# Mutations in a minibinder against a Seleniivibrio ArsR family regulator

The target is an ArsR family transcriptional regulator from Seleniivibrio, possibly a single domain of that protein.

Target sequence: MTQLDSAVEIIKSIADRNRMRILLMLNKRPMCVCELDAVLGIALSTISAHLKQMRSAGVITSEKDGRWVIYRISDDTSIRTIVSSLSGQLYDDTQVVEDLKMIDGISREECAKK

Starting binder sequence: NRERIEKLYDYAMNGELDEVRKELKDFIKVVLKKDKEKMKSYLEALKDADEDEMMAIIQALEAEVKKEQ

All structures and effects on binding described here are computed, so they are plausible estimates and not measurements.

## Contacts with target S45 and A112

The first variant carries S41T, in helix 3 of the binder, where the serine hydrogen bonds to target S45 and to the backbone of target L44 and S45. Evaluated for its effect on binding, the mutation is predicted to be unfavorable. The model no longer places the binder on the target with confidence. Threonine keeps the hydroxyl but adds a methyl group on the β carbon, and this branch may prevent the side chain from taking the orientation those hydrogen bonds need.

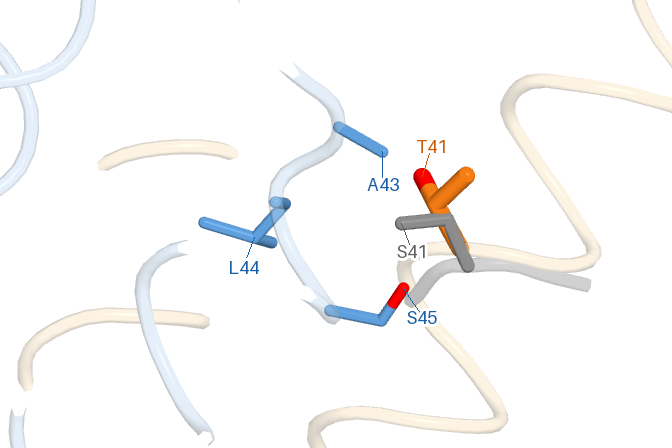
S41T beside target A43, L44 and S45, with the old side chain in gray, the new one in orange and target residues in blue. Only one of the repeated predictions is pictured each time, with dashes for its possible hydrogen bonds; the text counts only contacts that most of the models share.

K66D reverses a charge in binder helix 4, at a lysine that only grazes target A112. The mutation has essentially no predicted effect on binding, and the starting design remains the running best. The aspartate makes no consistent contact with the target. The lysine's marginal contact probably contributes too little for its loss to matter.

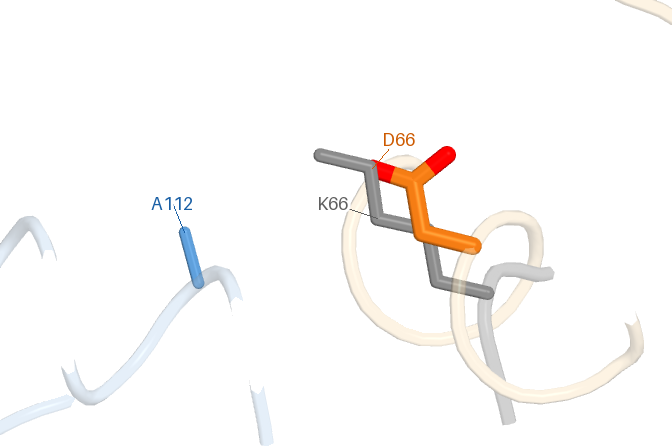
K66D and target A112.

## Binder helix 1 and target R67

Y9W enlarges an aromatic residue in binder helix 1 that rests against R67, in a loop of the target. The predicted verdict is stabilizing for binding, and the variant becomes the running best. The tryptophan also lies against R67, and binder Q59 gains a hydrogen bond to the backbone of that arginine. An indole offers a broader face to an arginine than a phenol does, which may hold the loop where Q59 can reach it.

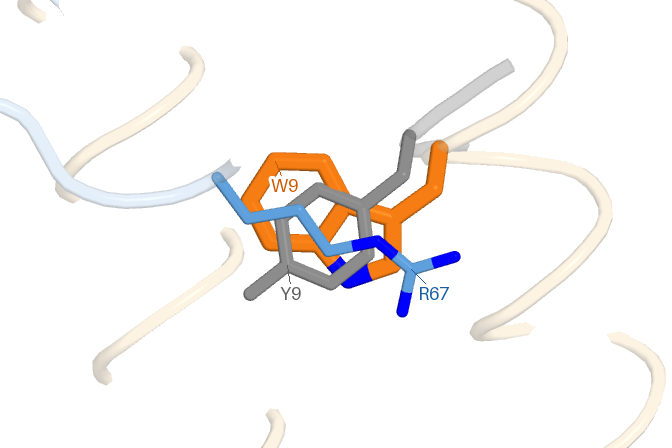
Y9W and target R67.

E6M, made with Y9W in place, replaces a binder glutamate that forms a salt bridge with the same target arginine. The binder carrying it is predicted to underperform the running best. The methionine finds no lasting partner on the target, and the hydrogen bond from binder Q59 to the R67 backbone disappears along with the salt bridge. This suggests that E6 and W9 position R67 together, one through charge and the other through packing.

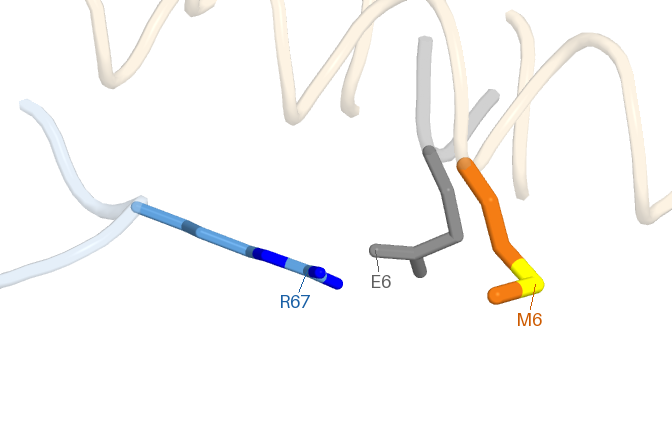
E6M and target R67.

## Binder helix 4 and the preceding loop

A60D puts a carboxylate in binder helix 4, where the alanine makes only slight contact with target L44. With this change, predicted affinity falls sharply. The complex is no longer modelled with confidence, so the aspartate's contacts cannot be assigned. The nearby target surface includes the nonpolar V33, C34 and L44 as well as the acidic D37. An aspartate would probably lose its hydration there while also approaching a like charge.

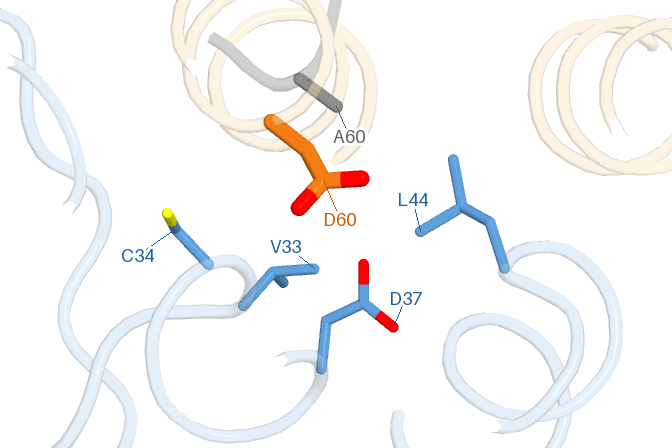
A60D with target V33, C34, D37 and L44.

D52Y alters a well-connected residue near the start of binder helix 4. The aspartate forms salt bridges with target R55 and K64, hydrogen bonds to S62 and touches V69. The predicted effect on binding is unfavorable. The tyrosine lies across target S62, E63, K64 and V69 but retains none of the polar interactions. Added surface contact apparently does not compensate for a compact carboxylate that serves both basic and hydroxyl partners.

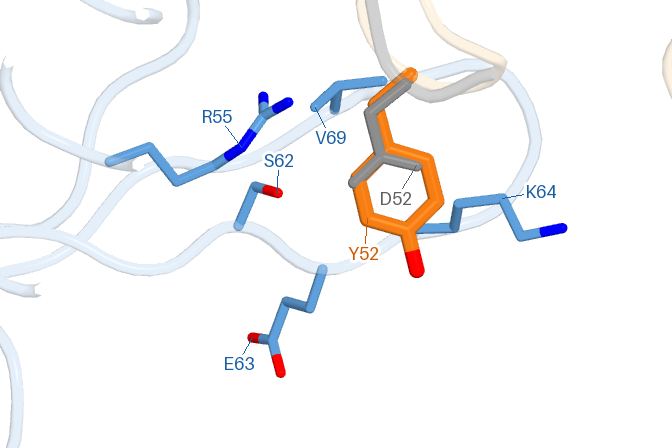
D52Y with target R55, S62, E63, K64 and V69.

I57E replaces a hydrophobic residue of binder helix 4 that just brushes target L44. For binding to the target, the prediction is strongly unfavorable. The glutamate makes fuller contact with L44 than the isoleucine did, so a lack of contact does not explain the result. A charge beside a leucine is likely to be costly, and the isoleucine may also help hold the binder's own helices together.

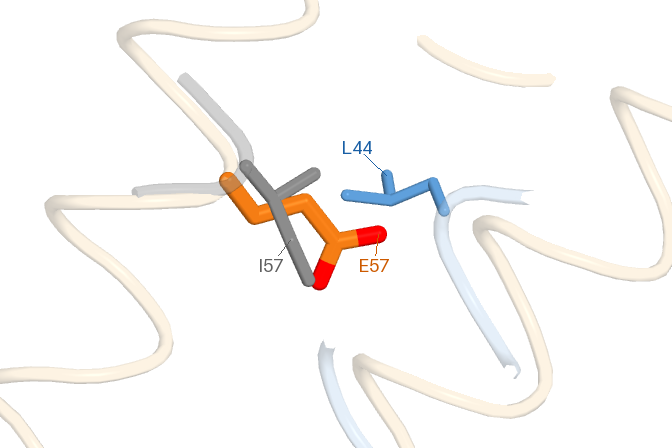
I57E and target L44.

E51Y changes a glutamate at the start of binder helix 4 that both lies along target K64 and forms a salt bridge with it. The variant is predicted to be destabilizing for binding. The tyrosine stays against K64, but the salt bridge is gone. A ring can cover the aliphatic part of a lysine, yet here it seems a poor substitute for an opposite charge.

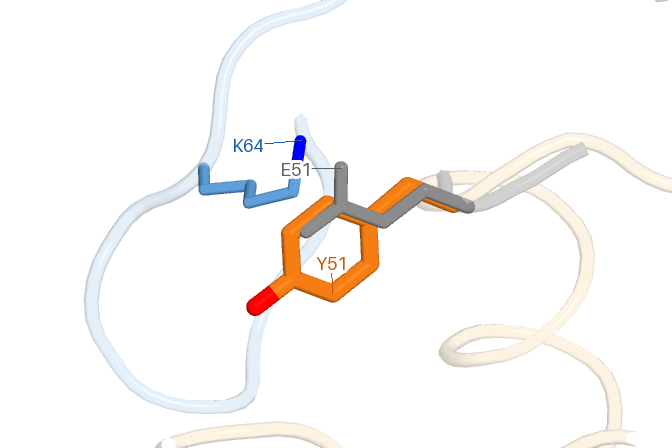
E51Y and target K64.

A49D lies in the binder loop between helices 3 and 4, where the alanine is at the limit of contact with target K52. This binder is predicted to perform far below the running best. No reliable bound arrangement emerges, although an acid near a lysine might seem a good match. The contacts do not reveal the cause. The loop region already holds binder D48, D50 and E51, and a larger, similarly charged residue may distort it.

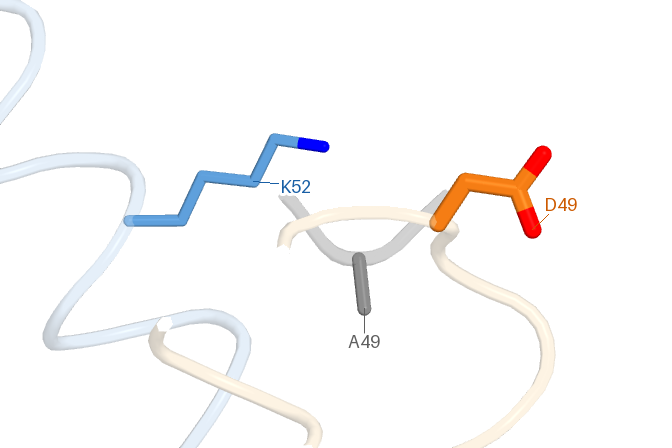
A49D and target K52.

## The sites around target S45, K64 and A112

S41T is next made in the Y9W background, where the binder serine still hydrogen bonds to target S45 and to the backbone of L44 and S45. Predicted affinity drops steeply. As in the starting background, the binder's placement becomes uncertain. The recurrence supports the inference that a β-branched side chain fits this site poorly, even when it carries a hydroxyl.

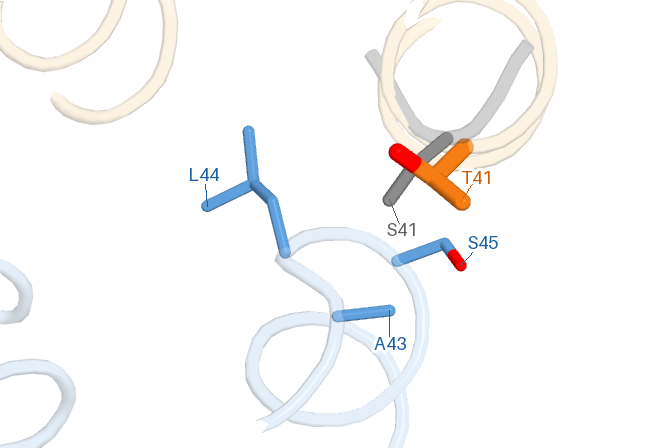
S41T in the Y9W background, with target A43, L44 and S45.

E51W places a larger aromatic residue at the binder glutamate that lies against target K64 and pairs with its charge. Its computed effect on binding is unfavorable. Like the tyrosine, the tryptophan keeps contact with K64 and forfeits the salt bridge. The agreement between the two variants points to the negative charge as the useful feature at position 51.

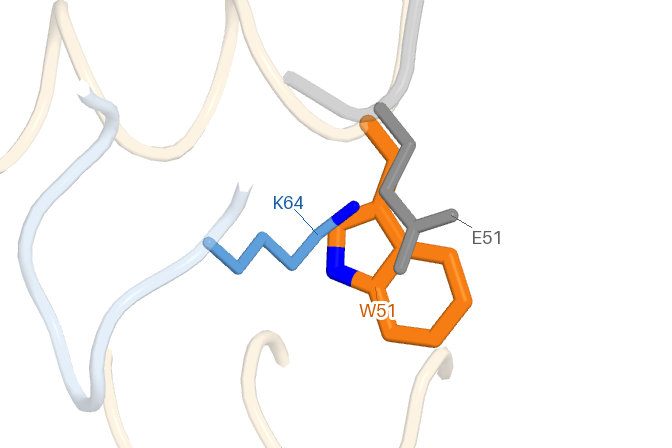
E51W and target K64.

E44K reverses the charge of a residue in binder helix 3 that leans on target S45. No appreciable effect on binding is predicted, and the mutation is not retained. The lysine makes the same kind of contact with S45. Both side chains have an aliphatic stem, which probably supplies that contact whatever the charge at the tip.

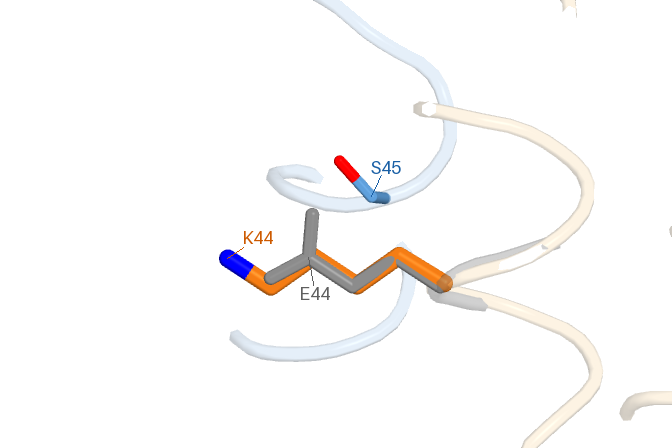
Binder mutation E44K and target S45.

K66T puts a short, uncharged polar residue in place of the binder lysine that skims target A112. The predicted verdict is neutral for binding, so the lysine stays. Like the aspartate tested here, the threonine has no persistent contact with the target. Basic, acidic and neutral residues all give similar predictions, which suggests that this position is peripheral.

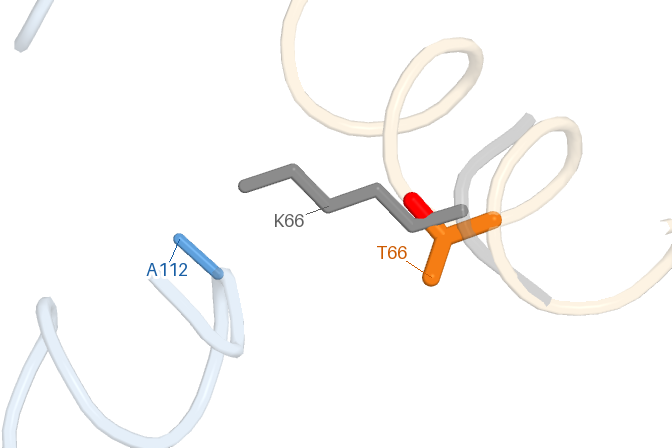
K66T and target A112.

## Binder helix 3

S41D introduces a carboxylate at the binder serine that hydrogen bonds to target S45 and the backbone of L44 and S45. This variant is predicted to outperform the running best, and Y9W+S41D is carried forward. The aspartate preserves those hydrogen bonds and adds close contact with target A43 and L44.

L44 and S45 begin a helix in the target, where backbone NH groups lack partners within the helix and a negative charge is generally well accommodated. The aspartate probably caps this helix end more effectively than serine. It also shares serine's unbranched β carbon, consistent with the proposed difficulty for threonine.

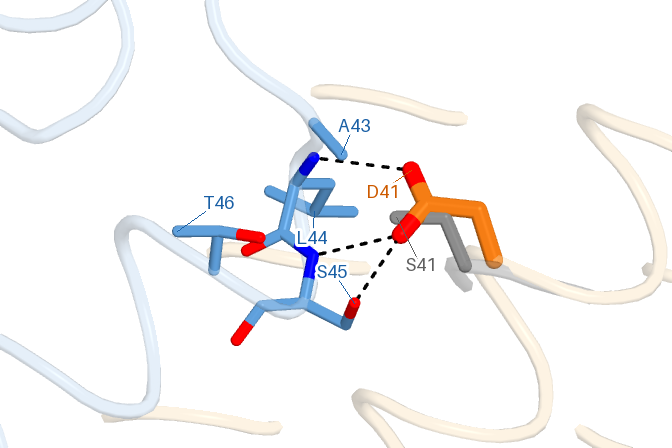
S41D with target A43, L44, S45 and T46.

M39Q makes a residue in binder helix 3 more polar, at a position where the methionine has no regular contact with the target. Predicted affinity holds steady, and the mutation is not adopted. The glutamine likewise stays clear of the target. An exchange between side chains of similar length, away from the interface, probably leaves the binding surface undisturbed.

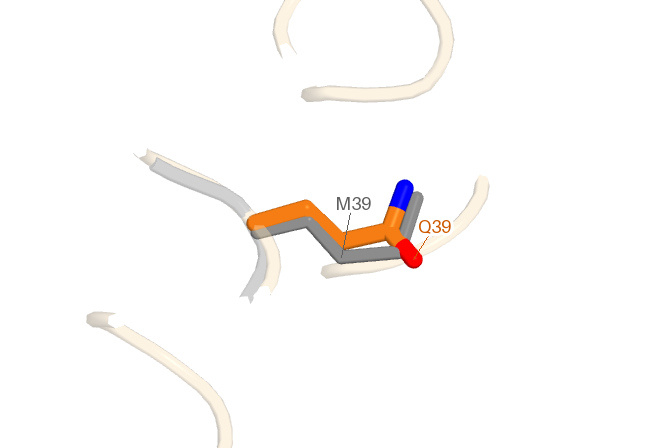
M39Q, with no target residue close enough to be drawn.

## The patch around target V33 and L44

A60M lengthens the alanine in binder helix 4 that only just reaches target L44. The effect on binding is predicted to be favorable, and the mutation joins Y9W+S41D in the running best. The methionine extends across target V33, C34, D37 and L44. Its flexible, uncharged side chain appears to fill space that alanine leaves empty. Together with the result for A60D, this suggests that the patch accepts extra bulk provided it is nonpolar.

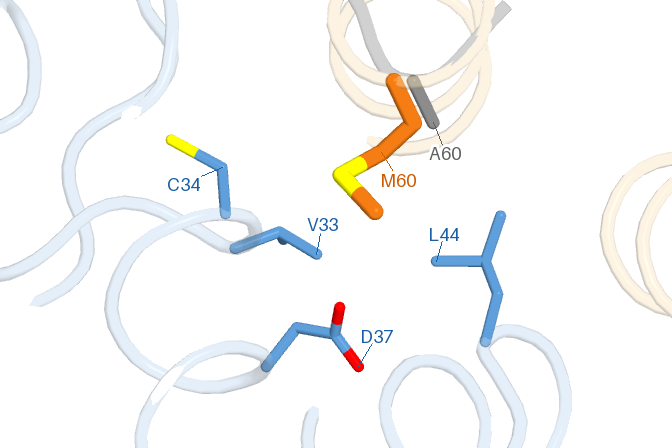
A60M with target V33, C34, D37 and L44.

M60F substitutes an aromatic ring for that binder methionine, which touches target V33, C34, D37 and L44. The prediction shows no clear difference in binding, so the methionine is kept. The phenylalanine maintains contact with V33, C34 and L44, though not with D37. Covering the nonpolar residues seems to matter more than the exact shape of the side chain that covers them.

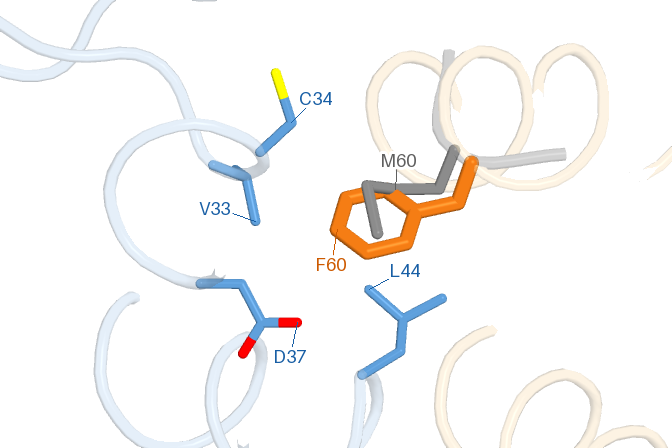
M60F with target V33, C34, D37 and L44.

## The binder and its interface

The best design overall is Y9W+S41D+A60M. It is predicted to bind far better than the starting design, and its interface is modelled with confidence.

Final binder sequence: NRERIEKLWDYAMNGELDEVRKELKDFIKVVLKKDKEKMKDYLEALKDADEDEMMAIIQMLEAEVKKEQ

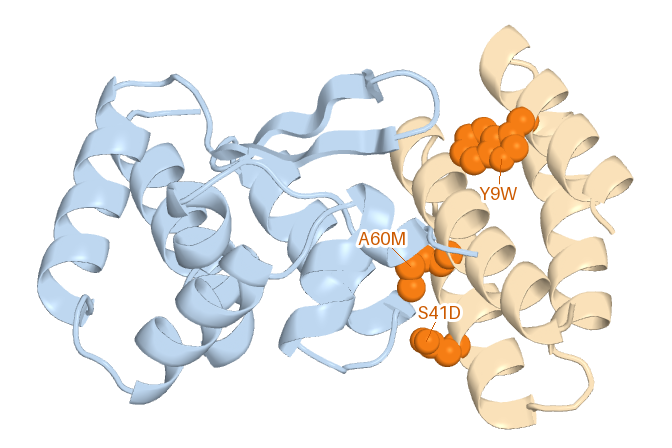
The whole final complex, with the target in pale blue, the binder in pale orange and the side chains that differ from the start as orange spheres.

The predictions favor a binder that meets the target's basic residues with well-placed acids. Binder E6 pairs with target R67, and E51 and D52 pair with K64. Replacing any of these with the uncharged residues tested weakens predicted binding. Binder D50 and E53 also form salt bridges, D50 with target R55 and E53 with K52 and R55, although neither is tested by mutation.

Three further positions have clear predicted preferences. Binder position 9 favors the broad ring of tryptophan against target R67, accompanied by a hydrogen bond from binder Q59 to that residue's backbone. Position 41 favors aspartate at the start of the target helix bearing L44 and S45. Position 60 favors a large nonpolar residue, either methionine or phenylalanine, over target V33, C34 and L44. Binder positions 39, 44 and 66 tolerate the substitutions tried.

The predictions argue against threonine at binder position 41, aromatic replacements for the acids at 51 and 52, and new acids at 49, 57 or 60. Negative charge is favored where it has a defined partner, such as a basic side chain within reach or an exposed helix end, while the binder surface at positions 57 and 60 is best kept nonpolar.